Q: What surface of the target does this nanobody cover?

A: Mainly a helix and a nearby strand and loop of a bacterial MPN domain-containing protein. All structures and binding effects here are computed, not measured.

Q: These are the sequences, each numbered sequentially rather than by an antibody scheme.

Target: MAVRLTRTQLKQMVSQARAEAPNECCGLLLGSGDIVAEVLPARNTAADLPEPRDPRRHYYLDDQVQLKAMRLEQERGWQIVGIYHSHPATEARPSATDRALAFWQSPRYVIISLADASRPDVRAFRITDRSNGDGTPVSDSSGNPVKDVTEEDVVVT

Starting binder: QVQLQESGGGLVQAGGSLRLSCAASGYTSSIKITGWYRQAPGKEREFVAAIMTSGSTEYADSVKGRFTISRDNAKNTVYLQMNSLKPEDTAVYYCAAVDRKSLVRIDYWGQGTQVTVSS

Folding the sequences together gives this model.
Amino acid sequence: MAVRLTRTQLKQMVSQARAEAPNECCGLLLGSGDIVAEVLPARNTAADLPEPRDPRRHYYLDDQVQLKAMRLEQERGWQIVGIYHSHPATEARPSATDRALAFWQSPRYVIISLADASRPDVRAFRITDRSNGDGTPVSDSSGNPVKDVTEEDVVVT
Amino acid sequence: QVQLQESGGGLVQAGGSLRLSCAASGYTSSIKITGWYRQAPGKEREFVAAIMTSGSTEYADSVKGRFTISRDNAKNTVYLQMNSLKPEDTAVYYCAAVDRKSLVRIDYWGQGTQVTVSS
């Protein structure tokens, strides 16, 4: 399985990640199937939440990007192909926090690492709730859903 | 489950105003976005306005400056104040809601209320 981006789209995402470091950047990838038609950059509003989070270690998509995506889904017939965010200092893999906060299962989670600023690393993952045989979620000893992580290819066209 | 009930439609002369209401019932605490769509005869359903529980709003370009979306949390009701109405605003207006478990997909629709703007 893959996420298909143009070189221009990839450069847009990396540029955003660089501009917002040391804060995490974030946004949405709109399109159809595995093809990204539009990169929709978001403001990271983690610090503005009622229970504020450190934006260097957390991301939260601003309300306006969510409203715009809802409108575009209706107007263009697109779906959310992925949610992206950056790791300004760590590798391009979901952290424990990323896995815990992966509330939605249908989009890919795309991570841009600037741990080596000269070689940005962009990887894509599916993060899904593990299910029992009856379809109910598997929970850990703390009552949190157990997550399965599967890496997908990022194909630049 | 959530049910959405529109009210406030009717016949109005061009230049006039109407206020639509969308009352939500059921598990309304699960709703993160409520919005209005409209469908004129022979046309596709189109976005009008939406509001998040945070208060953030979005409007179609065709209604900016004339329509205002708002919410009354105590009544679980979202309003669409429509001012300076034009004949092209004639449509069935539908309330729509996105459940917080969805990213942006509309999970609930009302049955619609007719707005007719005479010239």
């Amino acid at each position: 399985m893959a996420v298909r981006l143009t070189r221009t789209q990839l450069k847009q995402m990396v540029s955003q990640a660089r501009a917002e470091a040391p804060n995490e950047c974030c946004g949405l990838l709109l399109g159809s199937g595995d093809i990204v038609a539009e990169v929709l950059p978001a403001r990271n509003t983690a610090a503005d939440l009622p229970e504020p989070r450190d934006p260097r270690r957390h991301y939260y998509l601003d309300d306006q990007v969510q409203l715009k995506a809802m409108r575009l889904e209706q107007e263009r017939g697109w779906q959310i192909v992925g949610i992206y965010h950056s790791h300004p200092a760590t590798e391009a893999r979901p952290s424990a926090t990323d896995r815990a906060l992966a509330f939605w299962q249908s989009p890919r989670y795309v991570i841009i690492s600037l741990a080596d600023a000269s070689r940005p690393d962009v990887r894509a993952f599916r993060i899904t709730d593990r299910s029992n045989g009856d379809g109910t979620p598997v929970s850990d000893s703390s009552g949190n859903p157990v997550k399965d992580v599967t890496e997908e290819d990022v194909v630049v066209t | 489950q959530v049910q959405l009930q529109e009210s406030g439609g009717g016949l109005v002369q061009a230049g006039g105003s109407l206020r639509l209401s969308c009352a939500a019932s059921g598990y309304t605490s699960s709703i993160k976005i409520t919005g209005w769509y409209r469908q004129a005869p022979g046309k596709e359903r189109e976005f009008v306005a939406a509001i998040m529980t945070s208060g953030s709003t979005e409007y179609a370009d065709s209604v900016k400056g004339r329509f205002t979306i708002s919410r009354d949390n105590a009544k679980n009701t979202v309003y669409l104040q429509m001012n300076s109405l034009k004949p092209e605003d004639t449509a069935v207006y539908y309330c729509a809601a996105v459940d917080r478990k969805s990213l942006v997909r509309i999970d609930y629709w009302g049955q619609g209320t007719q707005v007719t703007v005479s010239s």

How does the K32R+V98Y mutant bind compared with this starting template?

A: It is predicted to bind far more weakly. In the template, binder Lys32 hydrogen-bonds to target Gln66, and binder Val98 rests against target Met70. The mutant has no reliable pose, so crowding by the larger tyrosine is only a guess.

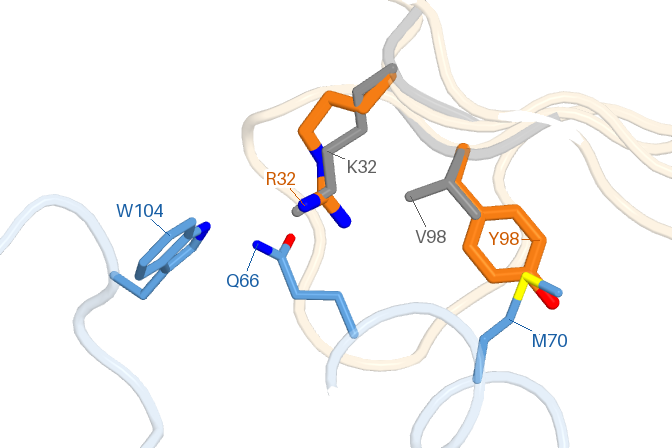
K32R+V98Y overlaid on the template's pose near target Gln66, Met70 and Trp104, with old side chains gray, new ones orange and target residues blue. Throughout, dashed lines are the polar contacts of just the one model drawn; the text counts only contacts that most of the models share.

Q: Does K32Y+R105S hold the target more tightly?

A: The prediction says yes, making it the template. Binder Tyr32 keeps the hydrogen bond to target Gln66. Binder Ser105 hydrogen-bonds to target Glu73, which arginine only grazes, so a short polar group may fit better. The backbone bond to target Trp104 shifts from binder Lys101 to Arg100.

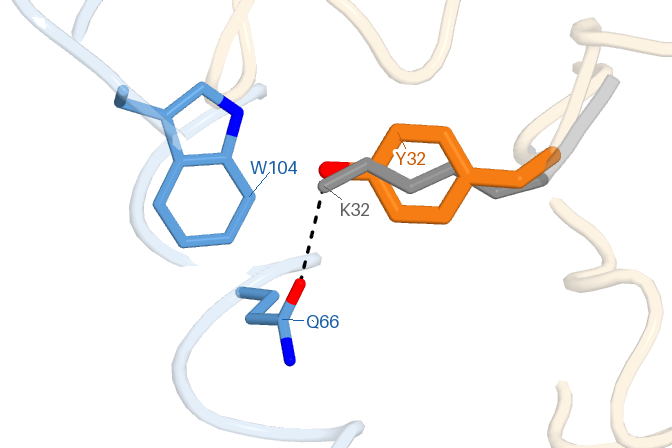
K32Y beside target Gln66 and Trp104.

Q: Should I worry that Y32R+Y59W might wreck binding?

A: No, predicted binding improves, and this becomes the template. Binder Arg32 still bonds to target Gln66, and binder Trp59, like tyrosine, only brushes target Arg71. These contacts don't explain the gain. Arginine's acceptability here does cast suspicion on V98Y earlier.

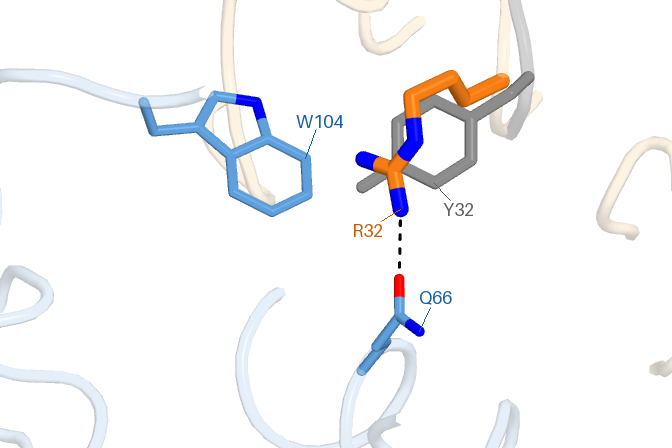
Y32R near target Gln66 and Trp104.

Q: How does R100K+V104W compare with the template?

A: Modelled binding is far weaker. Binder Val104 nestles among target Gln66, Ala69, Met70, Glu73 and Ile80; tryptophan loses Gln66 and Glu73, perhaps being too bulky to settle in. Binder position 100 also loses its backbone bond to the target's own Trp104.

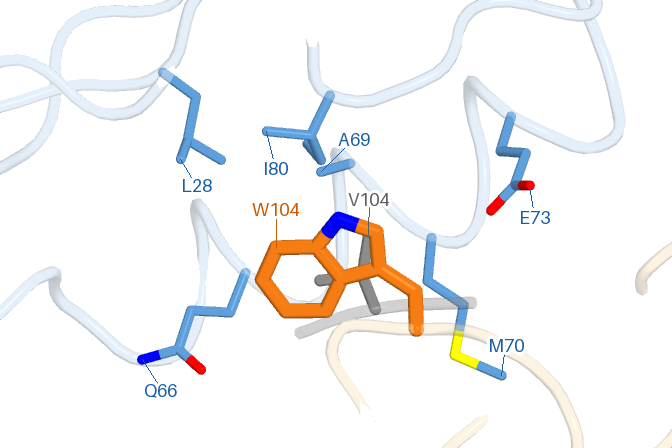
V104W among target Gln66, Ala69, Met70, Glu73 and Ile80.

Q: Does M52H+S105R grip more tightly?

A: No, its predicted grip loosens greatly. Binder Met52 lies against target Asp63, Gln66 and Leu67, and histidine adds hydrogen bonds to the first two. But binder Ser56 loses target Asp63, and binder position 105 loses target Glu73, despite arginine's complementary charge.

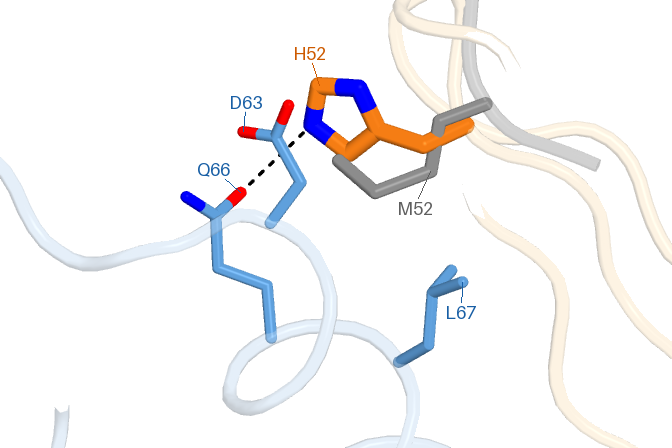
M52H beside target Asp63, Gln66 and Leu67.

Q: I'm worried S54D+K101W might ruin binding. Should I be?

A: Yes, binding is predicted to worsen sharply, with no dependable pose. In the template, binder Ser54 hydrogen-bonds to target Asp63, so aspartate could bring like charges together. Binder Lys101 hardly reaches target Trp104, and its replacement's role is unclear.

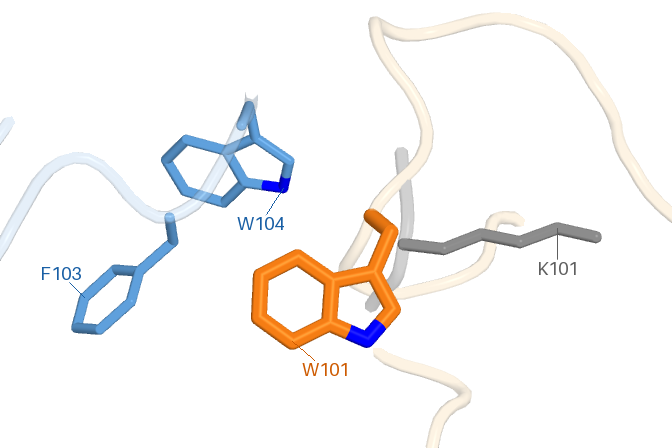
K101W overlaid on the template's pose near target Phe103 and Trp104.

Q: Describe how M52F+K101F binds relative to the template.

A: Far more weakly, by prediction. Binder Phe52 meets the same target residues as methionine, and binder Phe101 remains peripheral. Binder Val104 loses target Glu73, but the contacts say little about why the drop is so large.

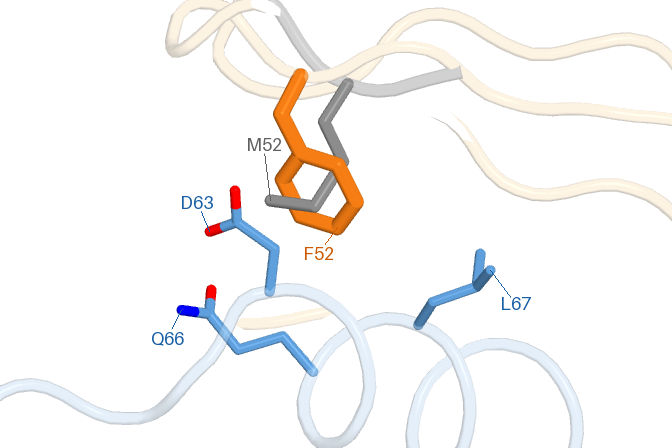
M52F against target Asp63, Gln66 and Leu67.

Q: Does M52Y+V104F hold on more firmly?

A: No, its computed hold is much looser. Binder Tyr52 adds a hydrogen bond to target Gln66, but binder Phe104 lacks valine's contacts with target Gln66 and Glu73. Binder Ser56 and Ser105 lose their hydrogen bonds too, suggesting that the rings displace their neighbours.

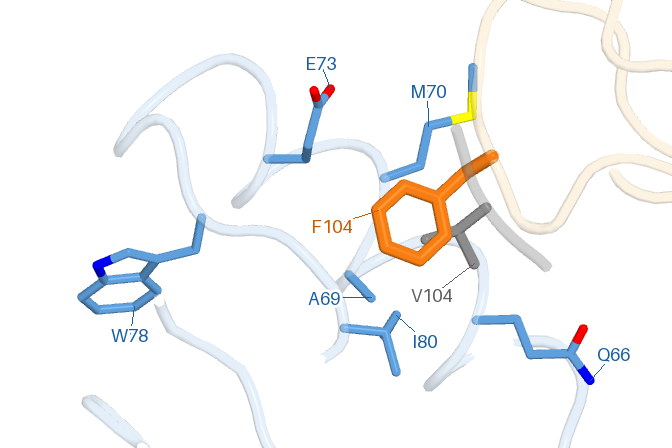
V104F among target Gln66, Ala69, Met70, Glu73 and Ile80.

Q: Is R100Y+V104F cause for concern?

A: Yes, expected binding falls steeply. Binder Tyr100 preserves the backbone bond to target Trp104. Binder Phe104 reaches target Leu28 but gives up Glu73, while binder Leu103 trades target Ile83 for Pro107. The larger ring may push this part of CDR3 out of place.

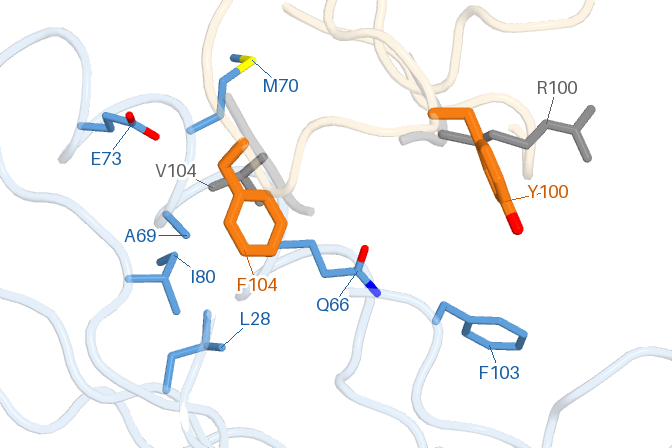
R100Y+V104F with target Leu28, Met70, Glu73, Ile80 and Phe103.

Q: How does E58W+R100L fare against the template?

A: It is predicted to bind much more weakly. Binder Glu58 forms a salt bridge with target Arg71; tryptophan instead lies along target Gln64, Leu67 and Lys68. Binder Leu100 keeps its backbone bond, making the lost charge pair a plausible cause.

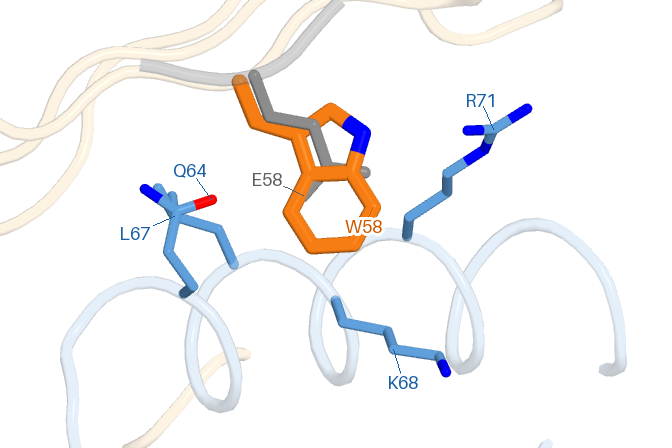
E58W near target Gln64, Leu67, Lys68 and Arg71.

Q: Does V98A+I106P tighten the grip?

A: No, the modelled grip loosens. Binder Ala98 loses valine's contact with target Met70, probably being too short. Proline at binder position 106 touches target Met70, whereas isoleucine touches Gln74. The binder's framework gains contacts, but its Val104 loses target Ile80.

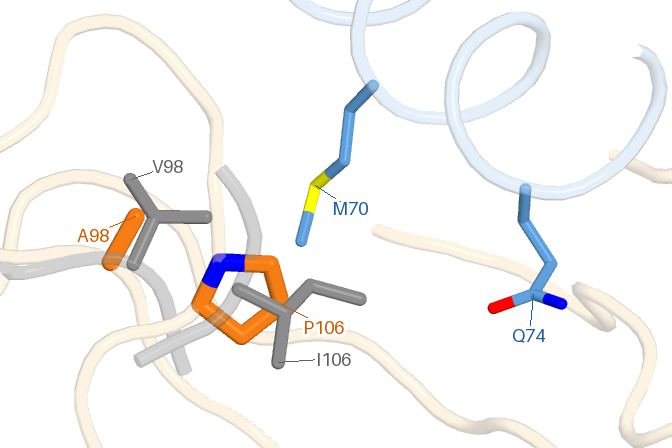
V98A+I106P beside target Met70 and Gln74.

Q: Could M52Q+V98W wreck binding?

A: Yes, predicted binding is far worse, and no trustworthy pose emerges. Glutamine puts a polar group where binder Met52 meets target Leu67, and tryptophan may overfill binder Val98's space beside target Met70. Both explanations are speculative.

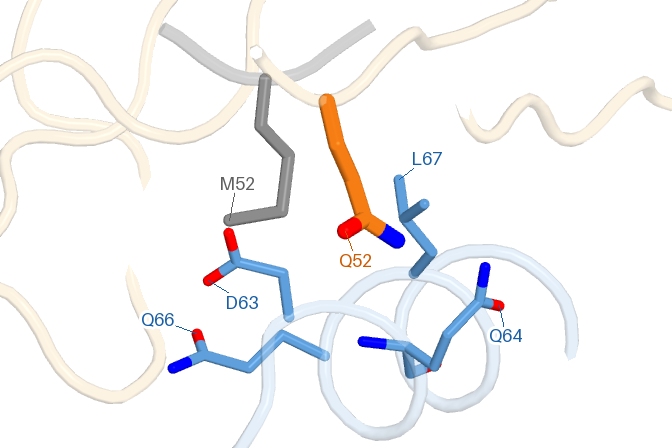
M52Q near target Asp63, Gln64, Gln66 and Leu67.

Q: Describe how E58D+I106P binds compared with the template.

A: It is predicted to bind more tightly and becomes the template. Binder Asp58 retains the salt bridge to target Arg71. Binder Pro106 gives up target Gln74, which framework Arg45 and Phe47 now engage, while framework Tyr37 reaches target Met70. Those gains also accompany V98A+I106P, so proline may let the framework settle closer, though neither mutation is assessed alone.

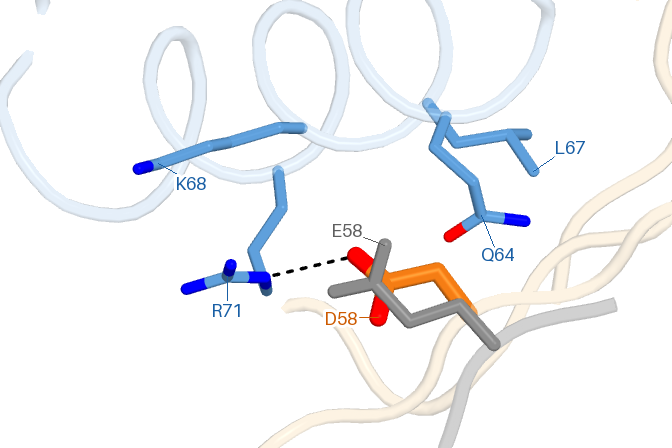
E58D near target Gln64, Leu67, Lys68 and Arg71.

Q: Does I33F+A50L hold the target more tightly?

A: No, its predicted hold weakens greatly. Binder Ile33 and Ala50 both touch target Met70, and their larger replacements also reach Leu67. Yet binder Tyr37 and Phe47 lose target Met70, and binder Arg45 loses its backbone bond to target Gln74, as though the bulk props the framework away.

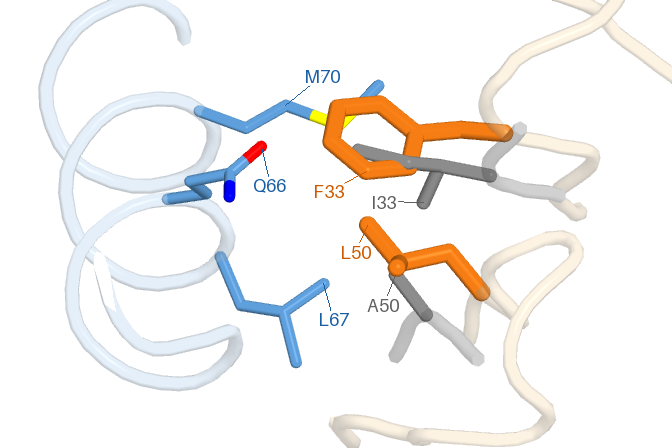
I33F+A50L against target Gln66, Leu67 and Met70.

Q: Should L103R+V104S worry me?

A: Yes, computed binding is much worse. Binder Leu103 sits against target Ile80, Ile83 and Trp104, and arginine loses Ile83. Binder Ser104 only skims the patch valine fills. Charged and polar groups probably suit this largely hydrophobic surface poorly.

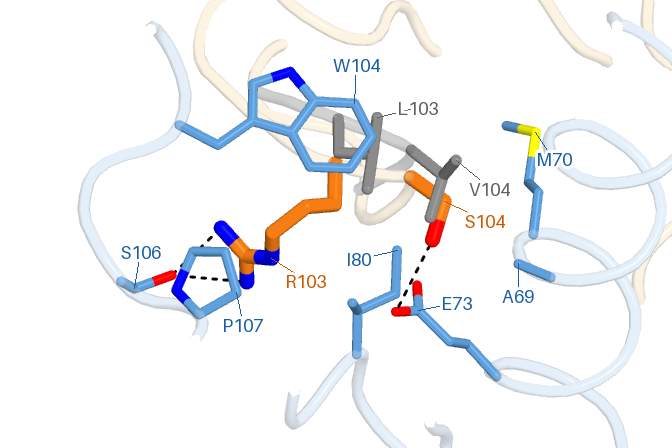
L103R+V104S near target Met70, Glu73, Ile80 and Trp104.

Q: How does L103T+V104I compare with the template?

A: It is predicted to bind more weakly. Binder Thr103 exchanges target Ile83 for Pro107, binder Ile104 loses target Gln66, and binder Arg100 loses its backbone bond to target Trp104. Even modest changes of shape seem to unsettle this loop.

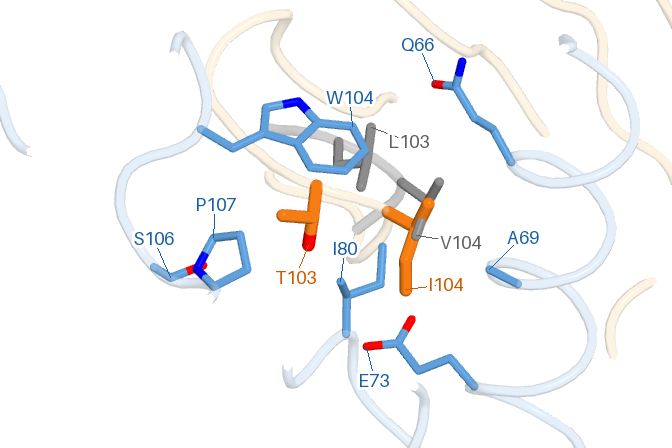
L103T+V104I with target Gln66, Ile80, Trp104 and Pro107.

Q: Does R32A+A50M grip more firmly?

A: No, the expected grip is far looser. Binder Ala32 cannot make arginine's hydrogen bond to target Gln66. Binder Met50 adds target Leu67, but binder Phe47 loses target Met70, as it does with I33F+A50L. The missing bond, crowding or both could be responsible.

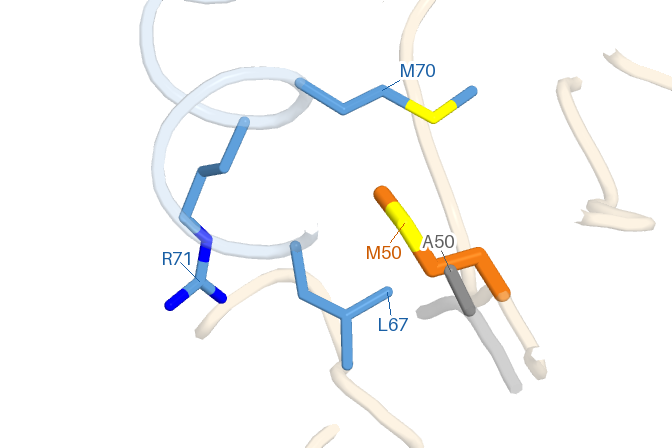
A50M beside target Leu67, Met70 and Arg71.

Q: Which design comes out best overall?

A: The one carrying K32R+E58D+Y59W+R105S+I106P, predicted to bind far better than the start, with a confidently modelled interface.

Final binder: QVQLQESGGGLVQAGGSLRLSCAASGYTSSIRITGWYRQAPGKEREFVAAIMTSGSTDWADSVKGRFTISRDNAKNTVYLQMNSLKPEDTAVYYCAAVDRKSLVSPDYWGQGTQVTVSS

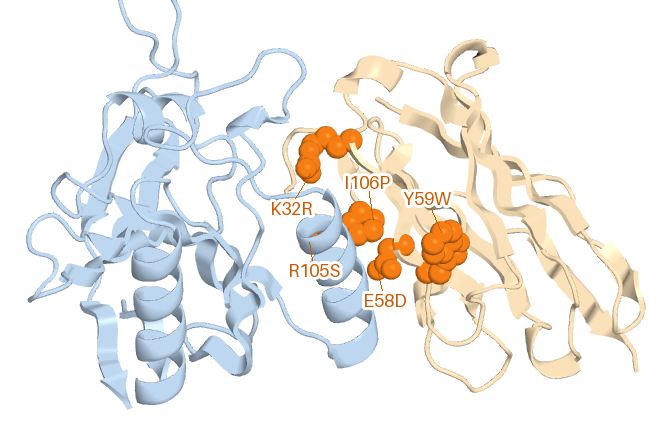
The final complex, with the target pale blue, the binder pale orange and side chains that differ from the start as orange spheres.

Q: What does this target want from a binder?

A: The predictions favor closely fitting hydrophobic side chains. Binder Ile33, Tyr37, Phe47, Ala50, Val98 and Val104 surround target Met70, while binder Leu103 covers target Ile80, Ile83 and Trp104. Flexible binder Met52 lies over target Asp63 and Leu67, and every mutant replacing it fares far worse.

Around that core, they favor polar partners: a hydrogen-bonding side chain at binder 32 for target Gln66, serines at 54 and 56 for target Asp63, an acid at 58 for target Arg71, and serine at 105 for target Glu73. The binder's backbone at 100 and 102 holds target Trp104, and proline at binder 106 accompanies added framework contact with target Gln74.

Because the mutations come in pairs, individual preferences remain inferences. Still, the predictions argue against extra bulk at binder 33, 50, 98 and 104, shrinking Val98, polar replacements at 103 and 104, an acid facing target Asp63, and giving up the salt bridge to target Arg71.